Biochemist: The target is a bacterial ATP-dependent zinc protease, and the binder is a 93-residue minibinder.

Target sequence: MALKSPKSSAATKANRAAADSAARPPRKKKKKIIGWREWVRLPDLGIQRIKAKIDTGARTSALHAHKVAPFTKDSAAYVRFTVHPIQRQRKPEIVCVALVIDERVITHSGGRSEHRYVIRTTMKLGKSRWPVELTLTNRDQMGFRMLIGRQALRRRYLVDPGRSFVVRKKKAKKRRRRAQ

Starting binder: QDYYYYRRLFIRILYRALKELFNNANYEGENYEGESEEDSYYYAEGILRNIIAEAELDGISIDEAFYRYFERNGLERFYEEYLAARRLAEELQ

Modelled complex:
Amino acid sequence: MALKSPKSSAATKANRAAADSAARPPRKKKKKIIGWREWVRLPDLGIQRIKAKIDTGARTSALHAHKVAPFTKDSAAYVRFTVHPIQRQRKPEIVCVALVIDERVITHSGGRSEHRYVIRTTMKLGKSRWPVELTLTNRDQMGFRMLIGRQALRRRYLVDPGRSFVVRKKKAKKRRRRAQ
Amino acid sequence: QDYYYYRRLFIRILYRALKELFNNANYEGENYEGESEEDSYYYAEGILRNIIAEAELDGISIDEAFYRYFERNGLERFYEEYLAARRLAEELQ
């Protein structure tokens, strides 16, 4: 019976709307360019590297995960799940726990139900880090364990469909030579 | 509380293990730069939180949770380092 948080009262919303009706501060005018795929980092989950495809057709980002198991601790909803961030390898194998911020039950035409959990975690791309929402999915997308949707990119990036891995710091691929 | 105790004692072991794990992964011929040390500690802290959560959720000892992390990732030699550090910390407490 938790109806609605008192914080969403009409008076509170009106106060914030009045404060926000002033001229908006200037937005960042120049967005950085990213490729259609990038190496992403998820530090709160202990995932140092994961290849992600940019999917502007999706609002919400997605993370491929398995062994997804919800639980409750201290009256808050959590989910435990396992990620293999590198394609075609069993290692790394990262068992993660995260707070659930949304849950959807999807009923398929055959009557089967599927739970989809949404987590919030920090995403790092290049030097930038910010909170994002990730839907946990059991689908691998053609060599990608992560998709980045519009919500995560909004007001930050322009996507170049002809380039890959634009923002990562890359060590030159070179054979070690004897110095001198 | 327990987090900060384990962090103080074991974060450097987790940091080195994590670097080995991700630096040795096969990126399919694509070069991948490593993280700075400061950023690498953020990931190690994430791993530590996951280990602590696994111990709580499965009702196992913290030693067993550390063992599972290292074993599933082929990092068993770091578990030996963990045990040595834990033993030393117990002797000093």

Where do they meet?

Structural biologist: On strands and loops of the target, where basic residues surround nonpolar ones such as Trp39, Ile47 and Pro92. All structures and effects here are computed predictions, without experimental confirmation. Each mutant alters the parent, meaning the best binder so far.

Biochemist: Is aspartate 58 to asparagine, with glycine 74 to alanine, expected to keep, gain or lose binding?

Structural biologist: Likely to lose a great deal. Neutral Asn58 gives up a salt bridge to the target's Arg80, while Ala74 settles against its Lys91. The missing charge may matter, as may the loss of a flexible loop glycine.

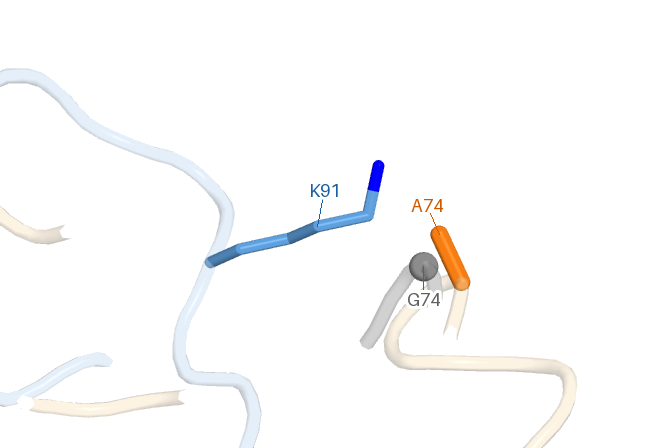
Glycine 74 to alanine beside target Lys91, with the old side chain gray, the new orange and the target blue. These views use one predicted model apiece and draw its polar contacts as dashes; only those that persist from model to model count as bonds in the text.

Biochemist: Would proline for glutamate 33, with glycine 34 to glutamate, make binding worse or better?

Structural biologist: Better, by prediction. Glu33 hydrogen-bonds to the backbone of target Lys170 and Lys171; Pro33 instead rests on target Trp39 and Arg41. Glu34 reaches target Lys173, and binder Asn31 gains a backbone hydrogen bond to Trp39. Proline may steady the loop, though its effect is not isolated. This mutant becomes the parent.

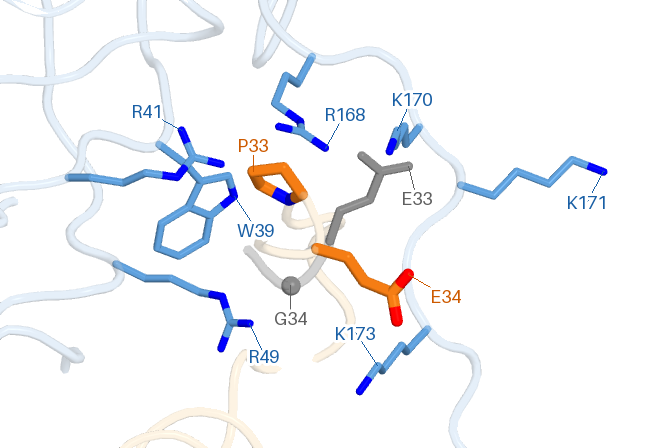
Glutamate 33 to proline and glycine 34 to glutamate, with target Trp39, Arg41, Lys170, Lys171 and Lys173.

Biochemist: Tell me what arginine 16 to aspartate, with serine 40 to leucine, does to affinity.

Structural biologist: It lowers predicted affinity sharply. Position 16 has no stable target contact either way, and Leu40, like serine, only grazes target Gln48. Binder Tyr27 loses its hydrogen bond to target Arg49, but contacts at the substituted positions explain little.

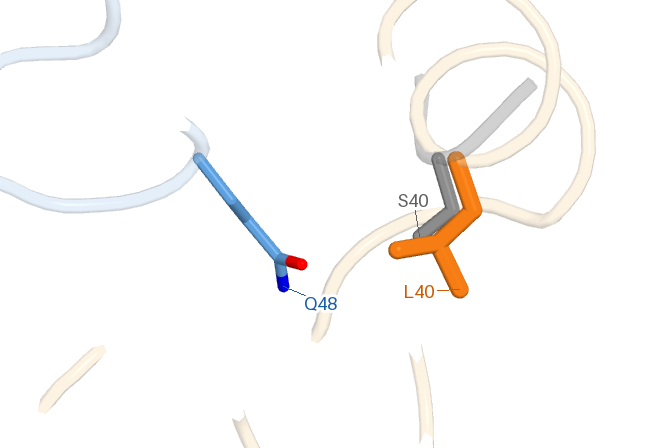
Serine 40 to leucine beside target Gln48.

Biochemist: What's the binding verdict on serine 40 to leucine with leucine 57 to isoleucine?

Structural biologist: Unfavorable: much weaker modelled binding. Leu40 now presses on target Gln48, Ile57 trades target Arg80 for Val97, and binder Phe22 loses target Ile47 and Arg49. Leu40 appears in both of these poor mutants, so bulk there is a suspect.

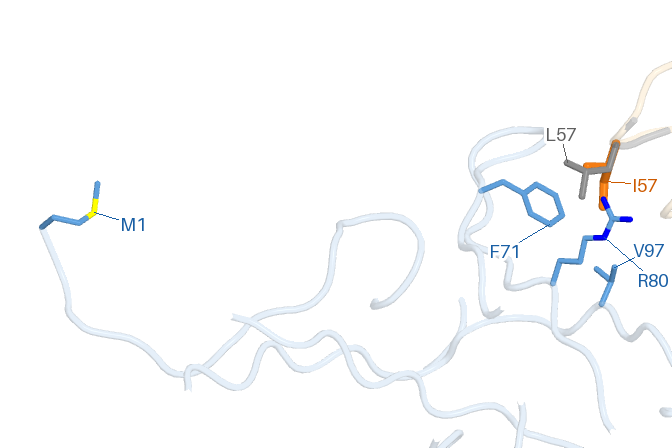
Leucine 57 to isoleucine, with target Phe71, Arg80 and Val97.

Biochemist: Should asparagine 50 to tyrosine, with arginine 72 to asparagine, keep, gain or lose binding?

Structural biologist: Likely to lose heavily. In the parent, Asn50 hydrogen-bonds to the target backbone at Leu45, Val95 and Val97, and Arg72 pairs with target Glu93. The mutant cannot be placed reliably, so its contacts are unknown. Tyrosine may be too large to replace that small amide.

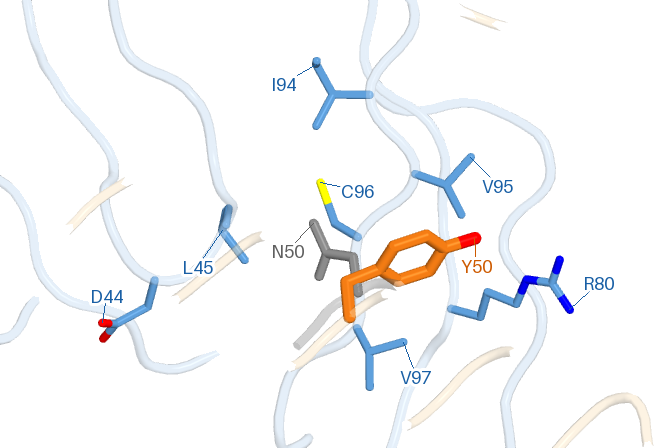
Asparagine 50 to tyrosine, with target Leu45, Val95, Cys96 and Val97.

Biochemist: Would glutamate 28 to arginine, with aspartate 39 to glutamate, make binding worse or better?

Structural biologist: Far worse, as computed. Glu28's salt bridge to target Arg88 disappears, and arginine finds no partner. Asp39 bridges target Lys124 and Arg129, whereas the longer Glu39 keeps only Lys124.

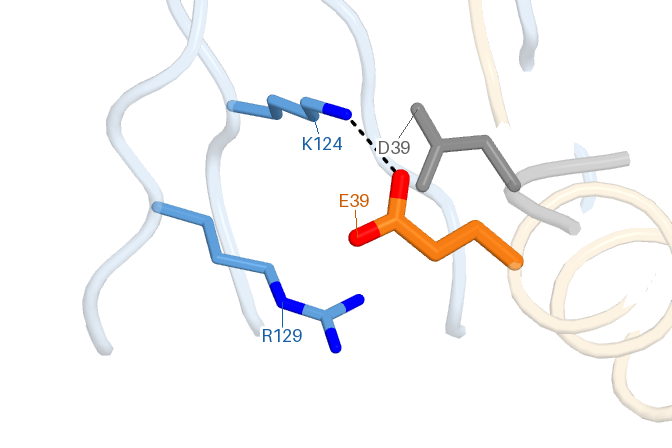
Aspartate 39 to glutamate, with target Lys124 and Arg129.

Biochemist: What does glutamate 28 to glycine, again with aspartate 39 to glutamate, do to affinity?

Structural biologist: It lowers predicted affinity, though less severely. The same salt bridges go. Only position 28 distinguishes these two mutants, suggesting that a positive charge near this basic surface costs more than having no side chain.

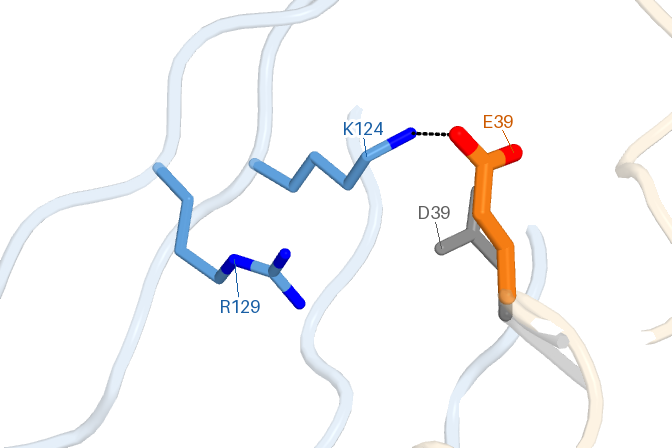
Aspartate 39 to glutamate in the Gly28 mutant, with target Lys124 and Arg129.

Biochemist: What's the verdict on proline 33 to glutamine with glutamate 56 to valine?

Structural biologist: Much weaker binding is expected. Gln33 leaves target Trp39 and only brushes Arg41, while Val56, on the second helix, cannot keep glutamate's salt bridge to target Lys73. Either loss could be responsible.

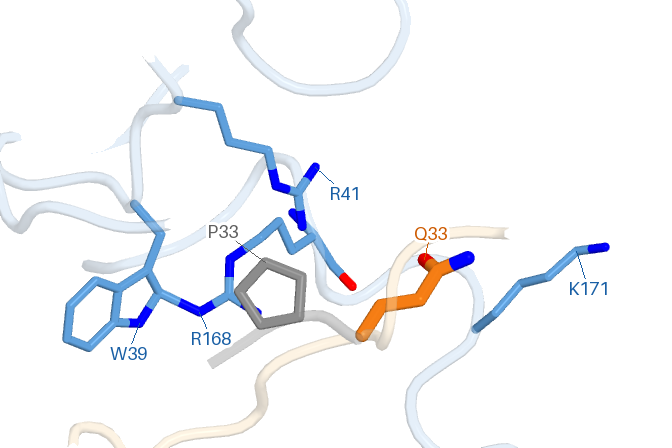
Proline 33 to glutamine, with target Trp39 and Arg41.

Biochemist: Is glutamate 30 to arginine, with alanine 53 to lysine, expected to keep, gain or lose binding?

Structural biologist: Likely to lose a lot. Arg30 forfeits salt bridges to target Arg37 and Lys51, and Lys53 scarcely meets target Val97, where alanine sits snugly. The binder also shifts position, plausibly through repulsion, crowding or both.

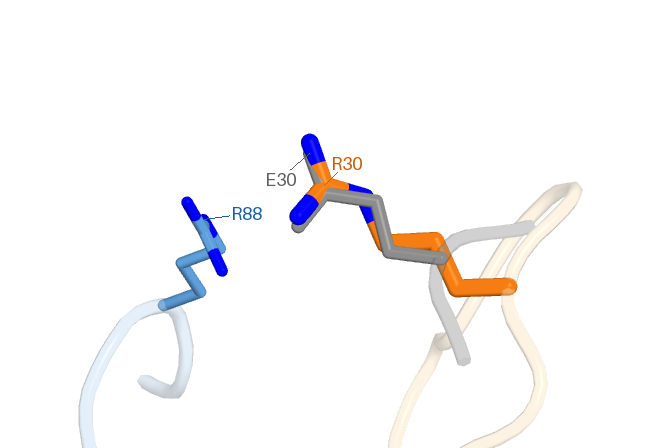
Glutamate 30 to arginine with target Arg88, the old binder superimposed on the new pose.

Biochemist: Would leucine 21 to asparagine, with alanine 25 to phenylalanine, make binding worse or better?

Structural biologist: Far worse, in the prediction. Asn21 largely lets go of target Pro92. Phe25 keeps alanine's contact with target Ile86 and adds Lys91 and Pro92, but binder Phe22 loses target Ile47 and Pro85. The new ring may displace the existing one.

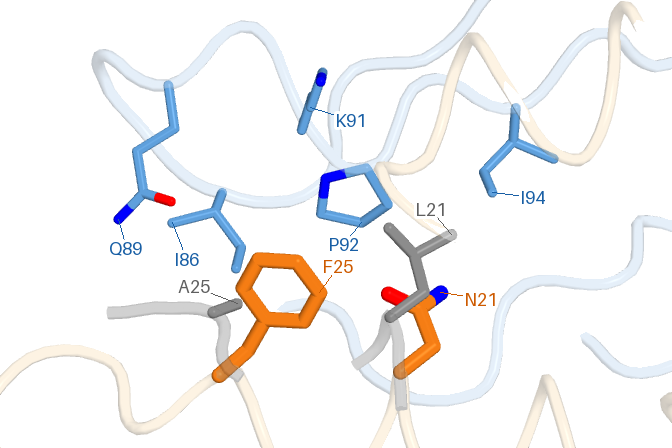
Leucine 21 to asparagine and alanine 25 to phenylalanine, with target Ile86, Lys91 and Pro92.

Biochemist: Tell me what glutamate 34 to methionine, with glutamate 54 to lysine, does to affinity.

Structural biologist: It greatly lowers computed affinity. Position 34 moves from target Lys173 to Gln48. Glu54 hardly engages the target, but Lys54 lies against its Val95 and brings positive charge near its Arg80. Making the binder less acidic probably suits this site poorly.

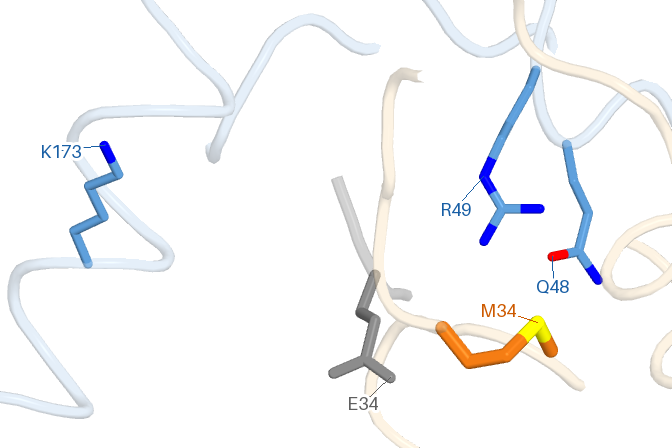
Glutamate 34 to methionine, with target Gln48, Arg49 and Lys173.

Biochemist: What's the verdict on glutamate 28 to leucine with proline 33 to alanine?

Structural biologist: Unfavorable: far weaker predicted binding. Neither new residue holds a stable contact, so the bridge to target Arg88 and the packing against its Trp39 and Arg41 vanish. Binder Glu30 also loses target Arg37, suggesting that the loop loosens more widely.

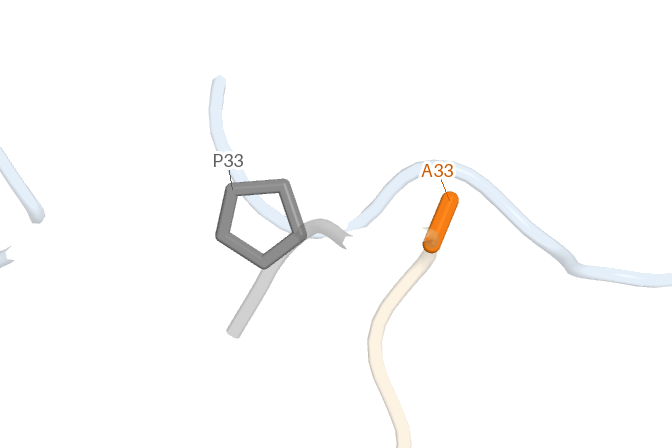
Proline 33 to alanine, the old binder superimposed on the new pose, with no target residue near enough to draw.

Biochemist: Should tyrosine 43 to threonine, with leucine 57 to isoleucine, keep, gain or lose binding?

Structural biologist: Likely to gain. Thr43 gives up tyrosine's contacts with target Arg41 and Leu42, but stays against Pro43 and Ile47, adds Gly46 and hydrogen-bonds to Gln48. Ile57 touches target Phe71 and Arg80 just as leucine does, and binder Glu35 gains a bridge to target Arg49. The smaller threonine may let the helix seat better, although the credit belongs to the pair. Both are carried into the new parent.

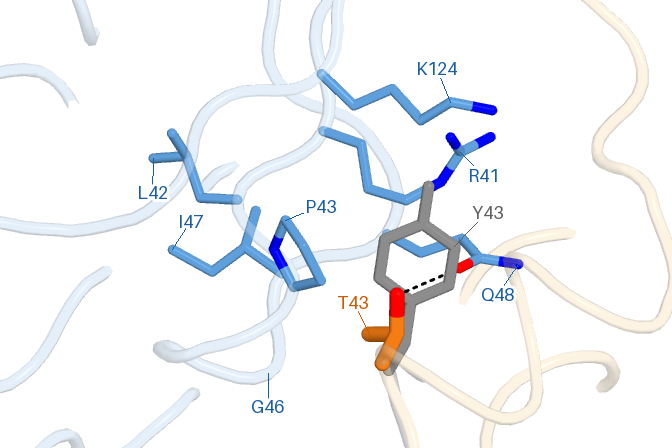
Tyrosine 43 to threonine, with target Arg41, Pro43, Gly46, Ile47 and Gln48.

Biochemist: Would serine 40 to glycine, with arginine 72 to methionine, make binding worse or better?

Structural biologist: Neither: predicted binding is about the same, so the parent stays. Gly40 drops serine's hydrogen bond to target Gln48. Met72 loses the salt bridge to target Glu93 yet still lies along Glu93 and Val95, so packing may be enough there.

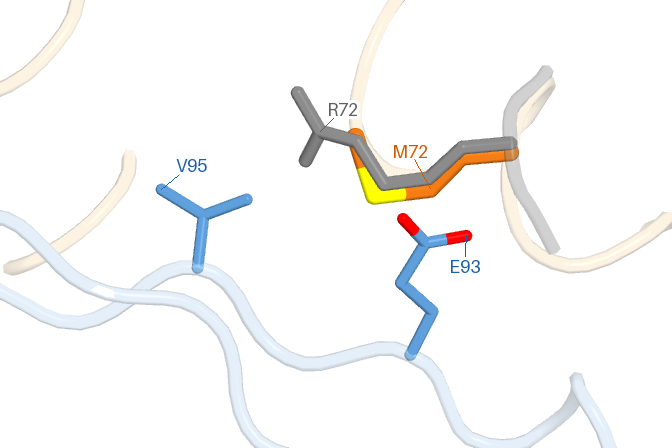
Arginine 72 to methionine, with target Glu93 and Val95.

Biochemist: What does glutamate 35 to alanine, with tyrosine 42 to glutamate, do to affinity?

Structural biologist: It leaves modelled affinity roughly unchanged, and the parent is kept. Ala35 loses the bridge to target Arg49. Glu42 retains tyrosine's contact with target Pro43 and forms bridges to Lys124 and Arg129, though it approaches the target's acidic Asp44. Gains and losses may cancel.

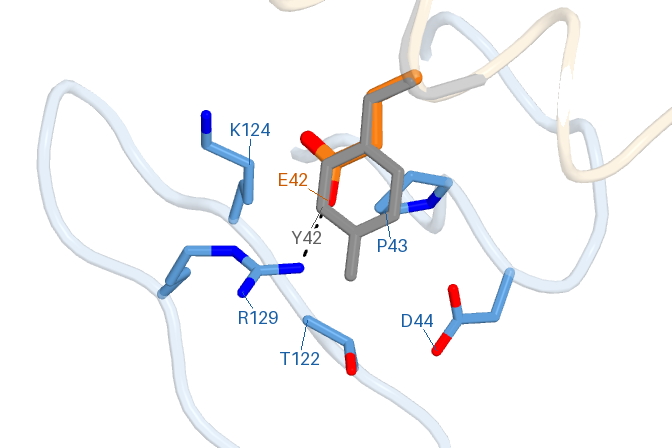
Tyrosine 42 to glutamate, with target Pro43, Asp44, Lys124 and Arg129.

Biochemist: Which design comes out best?

Structural biologist: The one combining glutamate 33 to proline, glycine 34 to glutamate, tyrosine 43 to threonine and leucine 57 to isoleucine. Its predicted binding is far better than the starting binder's, with a confidently modelled interface.

Final binder: QDYYYYRRLFIRILYRALKELFNNANYEGENYPEESEEDSYYTAEGILRNIIAEAEIDGISIDEAFYRYFERNGLERFYEEYLAARRLAEELQ

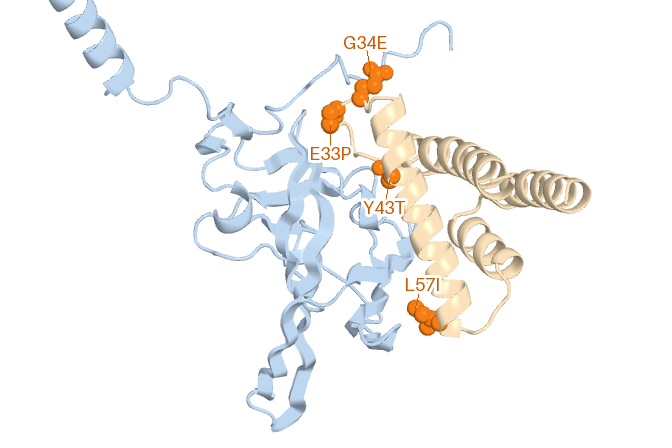
The final complex, with the target pale blue, the binder pale orange and the substituted side chains as orange spheres.

Biochemist: So what does this target want from a binder?

Structural biologist: The predictions favor nonpolar packing surrounded by acids, though paired substitutions leave individual roles inferred. On the binder, Leu21, Phe22 and Tyr27 cover the target's loops, Pro33 meets its Trp39, and Asn50 bonds to its backbone. Glu28, Glu30, Asp39, Glu56 and Asp58 pair with its lysines and arginines. Small residues are favored at binder positions 25, 40 and 53, and threonine at 43 alongside isoleucine at 57, while 35, 42 and 72 appear more flexible in what they accept. The predictions argue against removing those key acids, adding positive charge near the basic patches, replacing Pro33, or putting bulk where small side chains fit.